Q: What is the target, and where does the binder sit on it?

A: It is a bacterial transcriptional regulator of the CopG family, possibly a single domain of it. The binder, an antibody Fv, sits on a mostly helical surface that mixes hydrophobic and charged side chains. All structures and binding effects here are computed predictions, not measurements.

Q: The target sequence is: MTTSVNTTKVYDEIIEFIAAGTTPQSVIDFKLSDAAKDRLEDLVYRAKTEGLTGSDQRELDHFLTLEHIMLLAKVKARQYISAE

The starting design is: VH: EVQLVQSGAEVKKPGSSVKVSCKASGGSFSDYFASWVRQAPGQGLEWMGGIIPELDVTNYAQKFQGRVTITADESTSTAYMELSSLRSEDTAVYYCARRPSTVMPFSPESWGQGTLVTVSS VL: NFMLTQPHSVSESPGKTVTISCTRSSGIDDDFNVYWYQQRPGSAPTTVIYRNGLTPSGVPDRFSGSIDSSSNSASLTISGLKTEDEADYYCQSFTIELMISVFGGGTKLTVL

The two are predicted to dock like this:
Amino acid sequence: MTTSVNTTKVYDEIIEFIAAGTTPQSVIDFKLSDAAKDRLEDLVYRAKTEGLTGSDQRELDHFLTLEHIMLLAKVKARQYISAE
Amino acid sequence: EVQLVQSGAEVKKPGSSVKVSCKASGGSFSDYFASWVRQAPGQGLEWMGGIIPELDVTNYAQKFQGRVTITADESTSTAYMELSSLRSEDTAVYYCARRPSTVMPFSPESWGQGTLVTVSS
Amino acid sequence: NFMLTQPHSVSESPGKTVTISCTRSSGIDDDFNVYWYQQRPGSAPTTVIYRNGLTPSGVPDRFSGSIDSSSNSASLTISGLKTEDEADYYCQSFTIELMISVFGGGTKLTVL
């Protein structure tokens, strides 16, 4: 039923949001927590200034892909609502 | 980096239309948000609208709604902007700007060299 | 929709520091992300600051950006001013999910 993985990644909030089920309005309204935004800013800063390796780089790459999908989903969700 | 090359300068009469092209040579156009921005002589930058090629979705600034059409041809990596019912105040340099999409949110925007459109009788 | 307001002009001496403001007329709960562009006469704009104060490769470290979301404001700071910094500077805010972009009116920087 419920599986707990004690790992916190910047994209975990997106995965949980999708897994819980969505509506067009919930997709439009979805926002990362301040903690997730802070983690993302740290990863980006370090990537530009010193480079990332290992799991930090994979975390950033995965997040950027998921963020891209979420932003496209938001655009489509607004179209879906407008057609109603 | 991506180079954006725009079509050449045009002189148009009031009431006509102009279509400006913007070809990208260094990457896939479907991965970017393409915007059009104009600058009248001595004036600031004015956003006209843009397209998300992956979705074929456009949005236009209210000022240009009904007169501007933005399209993209992914097979040629080219974006187009057509502005109709031209007036003298449409005389401006028209820039395309390719904006890194949501996959690369921290990449800077690339700009074309600009296309001068002059509207005169 | 919102507007971005910049001072019409600013000036400062070589070697000094200048700050150019960019204020959003409205906007709450949305992340205020600001891009800064430099434009010299006859040239296309070039990016000097993008999202969250980042600088592109090739932009001197003396260019920096900051954002204060609580006051809906952003700043471009140029330290160690050089004569080649004389240009027009524009702020821009962009929201891709709404597909809306707004430019400030521009600021003419004069280096005296």

How are the residues named?

A: Numbering runs sequentially along each chain, not by an antibody scheme. Binder residues are marked VH or VL. Each candidate is built on the template, the best design so far, and compared with it.

Q: VL Tyr50, in the framework, grazes target Lys48. Does Tyr50 to Gly cost us anything in binding?

A: No cost; predicted binding holds about level, and the template stays. Glycine makes no lasting contact, so the ring probably contributes little.

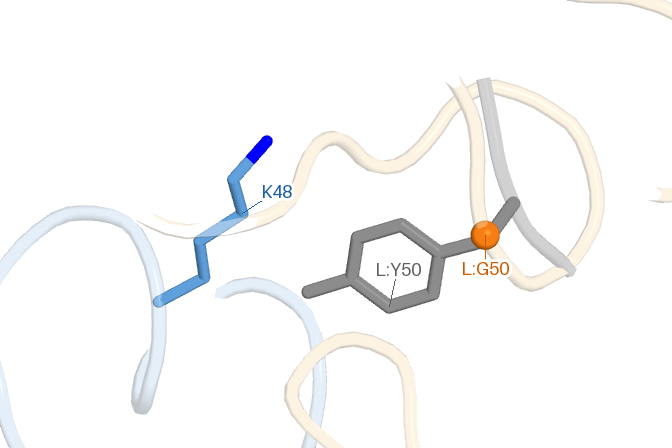
VL Tyr50 to Gly beside target Lys48, with the old side chain gray, the new residue orange and the target's residues blue. Throughout, dashed lines are the polar contacts of just the one model drawn; the description keeps to bonds found in a majority of the models.

Q: VH Pro105, in CDR-H3, rests against target Leu64. Estimate whether Pro105 to Leu improves, impairs, or maintains binding.

A: It is predicted to improve binding, and this candidate becomes the template. Leucine only brushes Leu64, so the contacts don't explain the gain. Removing proline's backbone constraint may let the loop settle better.

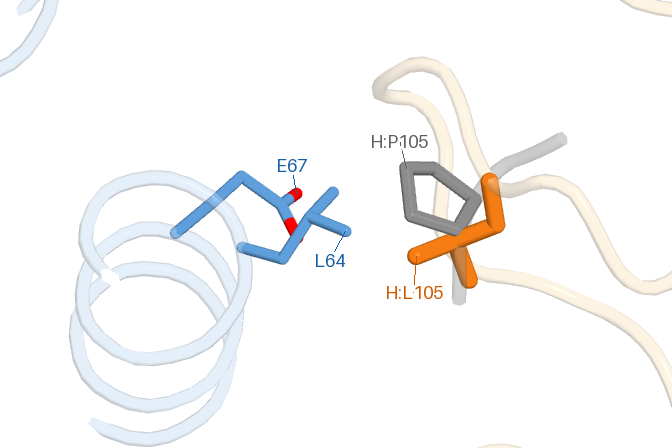
VH Pro105 to Leu, with target Leu64 and Glu67.

Q: VH Ser101, in CDR-H3, just reaches target Leu71. Is binding better after Ser101 to Arg, or not?

A: It is predicted to be worse, so serine stays. No reliable bound arrangement emerges. A long, positively charged side chain may be hard to accommodate near that leucine.

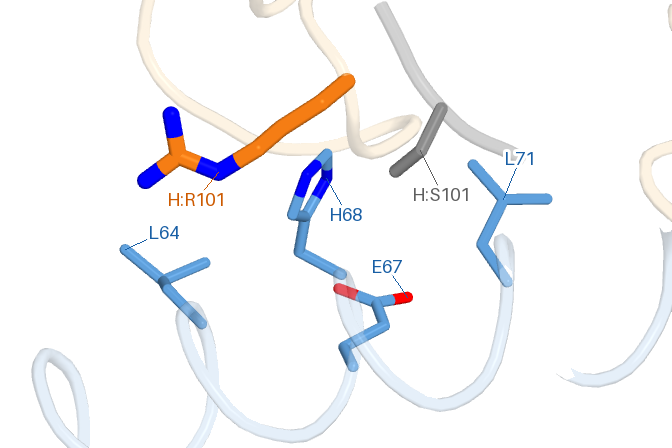
VH Ser101 to Arg, with target Leu64, Glu67, His68 and Leu71.

Q: VH Phe106, in CDR-H3, lies against target Ala47 and Leu60. In CDR-L3, VL Glu97 meets target Lys74 and forms a salt bridge with Arg78, which VL Leu98 also contacts. Does combining Phe106 to Leu, Glu97 to Tyr and Leu98 to Trp cost us anything?

A: Yes, predicted binding drops, and none is kept. VH Leu106 contacts target Val44 instead, VL Tyr97 keeps Lys74 without the salt bridge, and VL Trp98 finds no steady partner. Losing the hold on Arg78 is a plausible cause, but the three effects can't be separated.

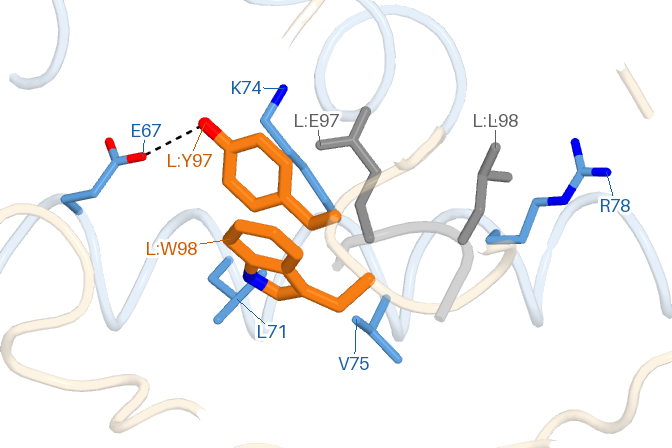
VL Glu97 to Tyr and Leu98 to Trp, with target residues including Lys74, Val75 and Arg78.

Q: VH Ile52, in CDR-H2, sits against target Val75. What is your estimate for Ile52 to Tyr, together with VH Ser101 to Val near target Leu71 and VL Glu97 to Asn at target Lys74 and Arg78?

A: They are expected to impair binding severely, so the template stands. The candidate can't be placed with confidence. Crowding at Val75 and loss of the charge that pairs with Arg78 could both contribute.

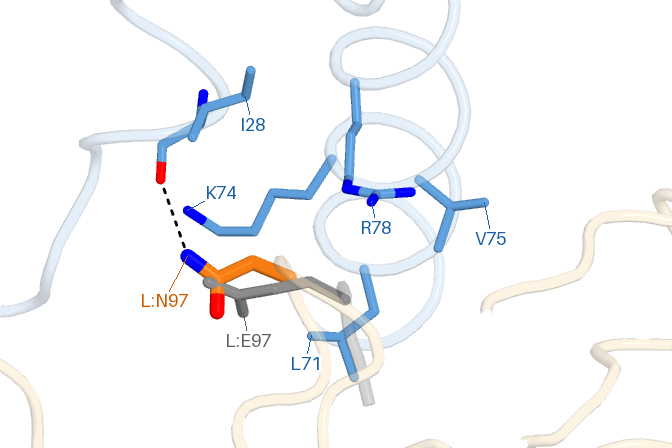
VL Glu97 to Asn, with target residues including Lys74, Val75 and Arg78.

Q: VH Glu54, in CDR-H2, hydrogen-bonds to target His68. Is binding better after Glu54 to Ala?

A: No, it is modelled as worse, and glutamate stays. The bound geometry is uncertain, but alanine's side chain cannot form that hydrogen bond, which suggests the bond matters.

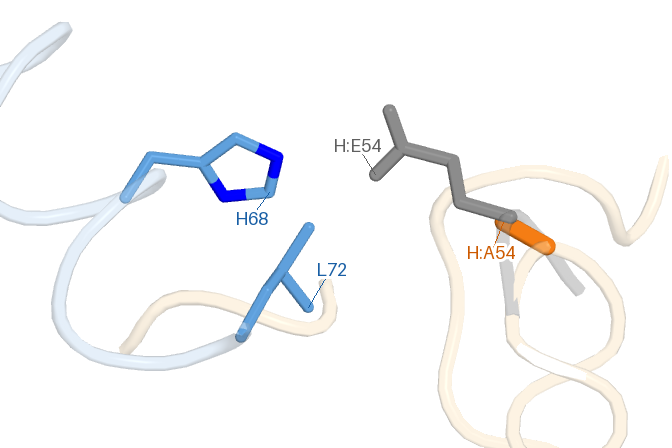
VH Glu54 to Ala, with target His68 and Leu72.

Q: In CDR-H3, VH Thr102 skims target Glu67 and VH Leu105 skims Leu64. VL Ile96, in CDR-L3, leans on target Leu71. Is there a cost to Thr102 to Ser, Leu105 to Phe and Ile96 to Lys together?

A: Yes, computed binding weakens, and all three are dropped. There is no dependable structure to interpret. Placing a lysine's charge against hydrophobic Leu71 is one suspect, though it isn't tested alone.

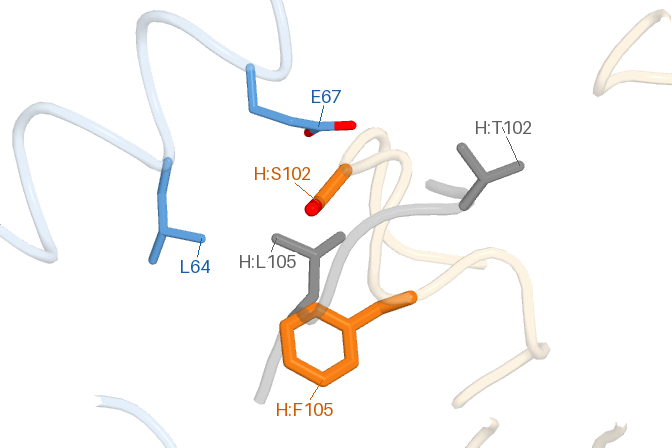
VH Thr102 to Ser and Leu105 to Phe, laid onto the template's pose near target Leu64 and Glu67.

Q: VH Val103, in CDR-H3, contacts target Glu67. Would Val103 to Leu improve, impair, or maintain binding?

A: It is predicted to roughly maintain it, so the template is unchanged. Leucine meets target Leu64 and Thr65 instead, while VH Val57 picks up target Gln79. This looks like an even trade of contacts.

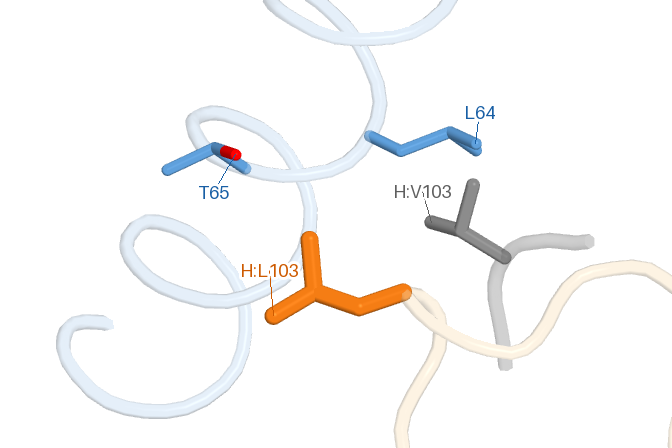
VH Val103 to Leu near target Leu64 and Thr65, with the old binder laid onto the new pose.

Q: VH Asp31, in CDR-H1, lightly touches target His68, the hydrogen-bond partner of VH Glu54. VL Asp31, in CDR-L1, forms a salt bridge with target Lys37. Is binding better after VH Asp31 to Tyr, VH Glu54 to Asn and VL Asp31 to Trp, or not?

A: Not better; the prediction is worse, and none carries forward. The new contacts are unresolved. Tryptophan cannot keep the salt bridge, and the shorter asparagine may miss His68, but neither can be singled out.

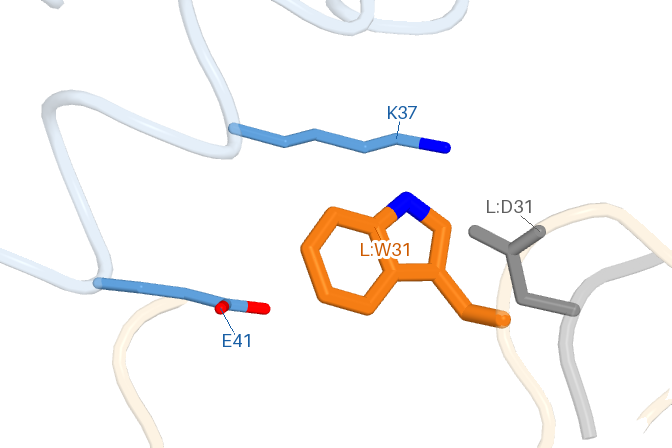
VL Asp31 to Trp, laid onto the template's pose near target Lys37 and Glu41.

Q: Take VH Ser101 to Tyr by target Leu71, VH Val103 to Leu at target Glu67, and VL Tyr50 to Phe by target Lys48. Do they cost us any binding?

A: Yes, modelled binding falls, so the template stays. VH Tyr101 lies on target His68 and Leu72, VH Leu103 makes a backbone hydrogen bond to Glu67, and VL Phe50 has no stable contact. VH Glu54, Val57 and Met104 gain contacts with target Leu72, Gln79 and Leu64, respectively. However, VH Phe106 leaves target Ala47, and VL Thr55 loses a backbone hydrogen bond to target Lys48. Since VH Val103 to Leu is neutral alone and the VL Tyr50 ring seems dispensable, the new tyrosine is the likeliest cause, perhaps by shifting the fit.

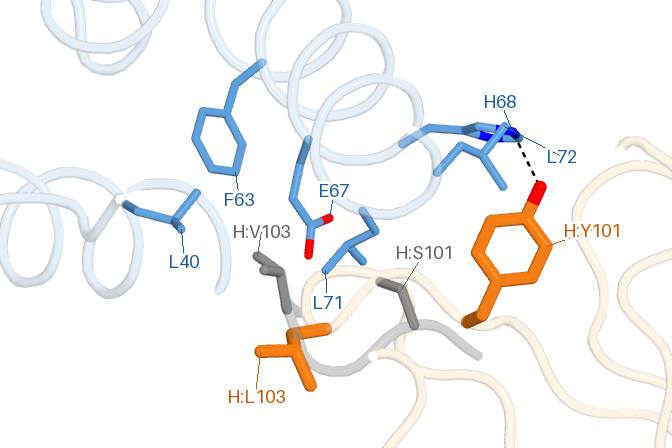
VH Ser101 to Tyr and Val103 to Leu, with target residues including Glu67, His68, Leu71 and Leu72.

Q: VH Val57, in CDR-H2, nestles against target Val75. How do you estimate Val57 to Tyr affects binding?

A: It is expected to impair it, and valine stays. Tyrosine still meets Val75, and VH Phe33 gains contact with target Leu71, so the contacts leave the loss unexplained.

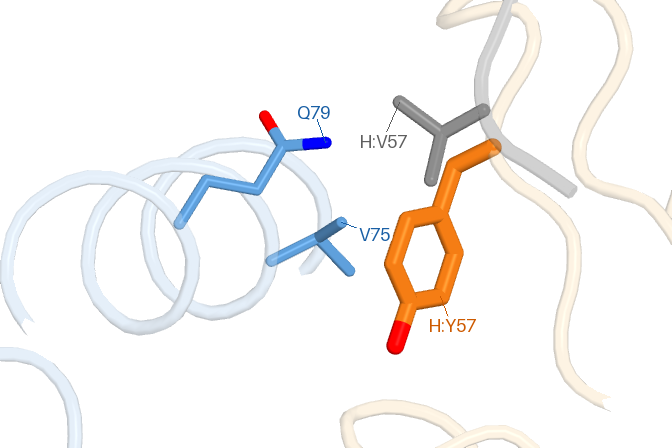
VH Val57 to Tyr, with target Val75 and Gln79.

Q: Back at VL Ile96, against target Leu71, is binding better after Ile96 to Thr?

A: No, it is computed to be worse, and the substitution is not kept. Threonine holds no steady contact. Being smaller and more polar, it probably cannot cover the leucine.

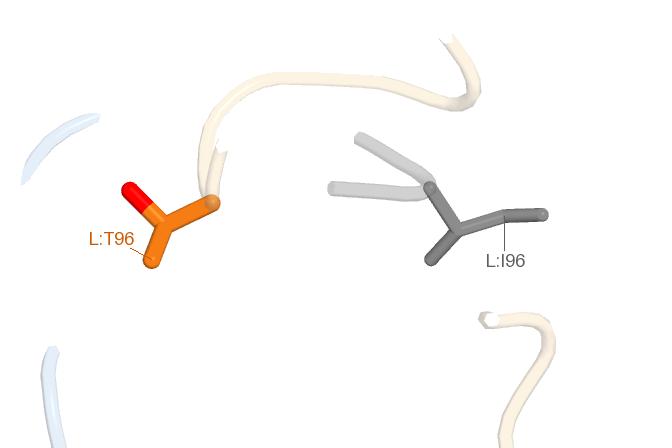
VL Ile96 to Thr, with the old binder laid onto the new pose and no target residue close enough to draw.

Q: VL Asp30, in CDR-L1, grazes target Lys31. Do we lose anything with Asp30 to Glu, plus VH Thr102 to Val by target Glu67 and VL Ile96 to Trp at target Leu71?

A: No, predicted binding rises, and all three enter the template. VH Val102 fits against target Glu67, His68 and Leu71, VL Trp96 keeps Leu71 covered, and VL Glu30 has no lasting partner. VH Glu54 also gains target Leu72, and VH Val57 gains Gln79. Swapping threonine's hydroxyl for a methyl may allow closer packing, and tryptophan offers a broad hydrophobic face, but the credit belongs to the set.

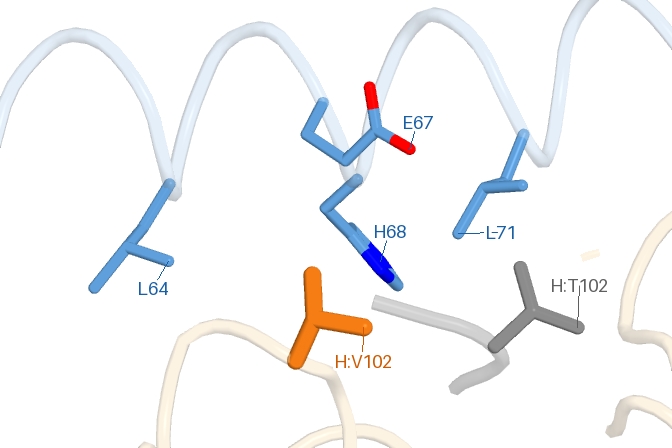
VH Thr102 to Val near target Leu64, Glu67, His68 and Leu71, with the old binder laid onto the new pose.

Q: VH Val57 now contacts target Val75 and Gln79, and VH Phe106 contacts target Ala47 and Lys48. VL Leu54, in CDR-L2, brushes that lysine. Estimate the effect of Val57 to Ala, Phe106 to Tyr and Leu54 to Val.

A: They are predicted to impair binding greatly, and the template stands. VH Ala57 hardly reaches its partners, VH Tyr106 lies on target Val44 and Lys48, and VL Val54 still only brushes Lys48. VH Asp31 gains a hydrogen bond to target His68, while VH Glu54 loses Leu72. Looser hydrophobic packing may be responsible, though no substitution is isolated.

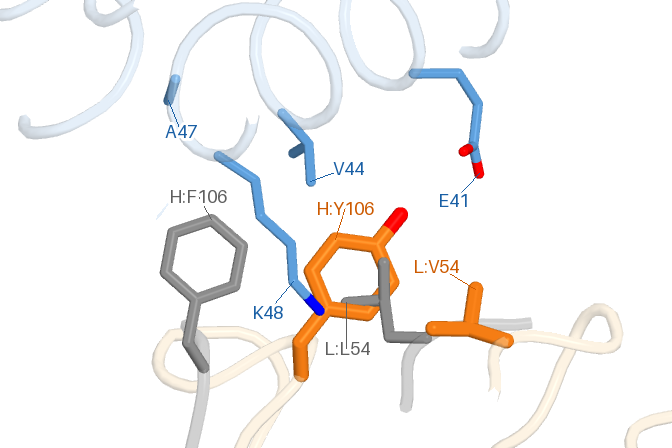
VH Phe106 to Tyr and VL Leu54 to Val, with target Glu41, Val44, Ala47 and Lys48.

Q: VL Asn52, in CDR-L2, has no consistent contact with the target. Is binding better after Asn52 to Phe, or not?

A: Better, yes, by a large predicted margin, and this becomes the template. The ring settles onto target Leu40, Glu41 and Val44. It probably buries a largely hydrophobic stretch of helix that the small, polar asparagine leaves uncovered.

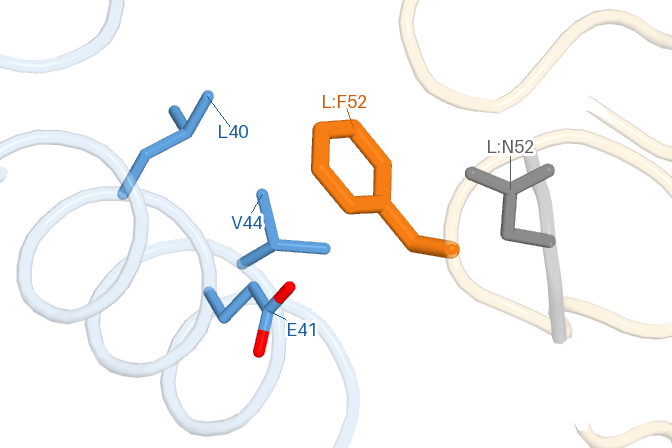
VL Asn52 to Phe near target Leu40, Glu41 and Val44, with the old binder laid onto the new pose.

Q: Which design ranks best overall?

A: The one carrying VH Thr102 to Val and Pro105 to Leu, with VL Asp30 to Glu, Asn52 to Phe and Ile96 to Trp. It is predicted to bind far better than the start, and its interface is modelled with confidence.

Its sequence is: VH: EVQLVQSGAEVKKPGSSVKVSCKASGGSFSDYFASWVRQAPGQGLEWMGGIIPELDVTNYAQKFQGRVTITADESTSTAYMELSSLRSEDTAVYYCARRPSVVMLFSPESWGQGTLVTVSS VL: NFMLTQPHSVSESPGKTVTISCTRSSGIDEDFNVYWYQQRPGSAPTTVIYRFGLTPSGVPDRFSGSIDSSSNSASLTISGLKTEDEADYYCQSFTWELMISVFGGGTKLTVL

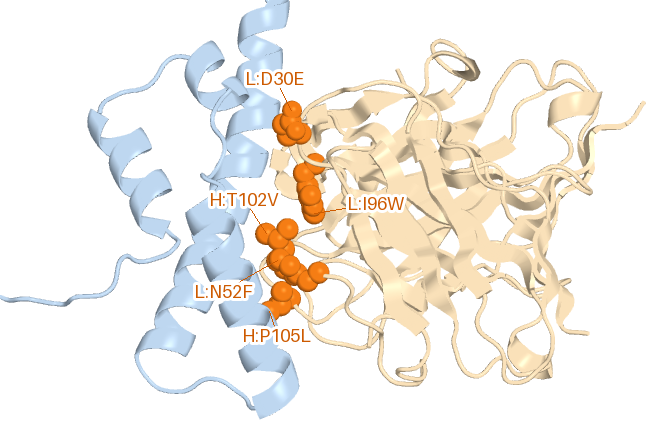
The whole final complex, with the target pale blue, the binder pale orange and the side chains that differ from the start as orange spheres.

Q: What does this target want from a binder?

A: The predictions favor hydrophobic cover along its helices. The clearest case is phenylalanine at VL 52, over target Leu40, Glu41 and Val44. Nearby, leucine is preferred to proline at VH 105, where it ends up against target Val44 and Leu64, and VH Phe106 covers target Ala47 and Lys48. Target Leu71 suits a sizeable hydrophobic residue at VL 96, with VH Val102 alongside, although that valine is supported only in combination. VH Leu55, VH Val57 and VL Met99 gather around target Val75.

The favored design also matches polar partners. VH Glu54 and Ser101 hydrogen-bond to target His68, while VL Asp31, Arg51 and Glu97 form salt bridges with target Lys37, Glu67 and Arg78, respectively.

The predictions argue for keeping serine at VH 101 and valine at VH 57. They disfavor a small polar residue at VL 96 and removing the hydrogen-bonding side chain at VH 54. Less certainly, since the evidence comes from combined substitutions, they also disfavor a charge at VL 96 and giving up the acids at VL 31 and VL 97.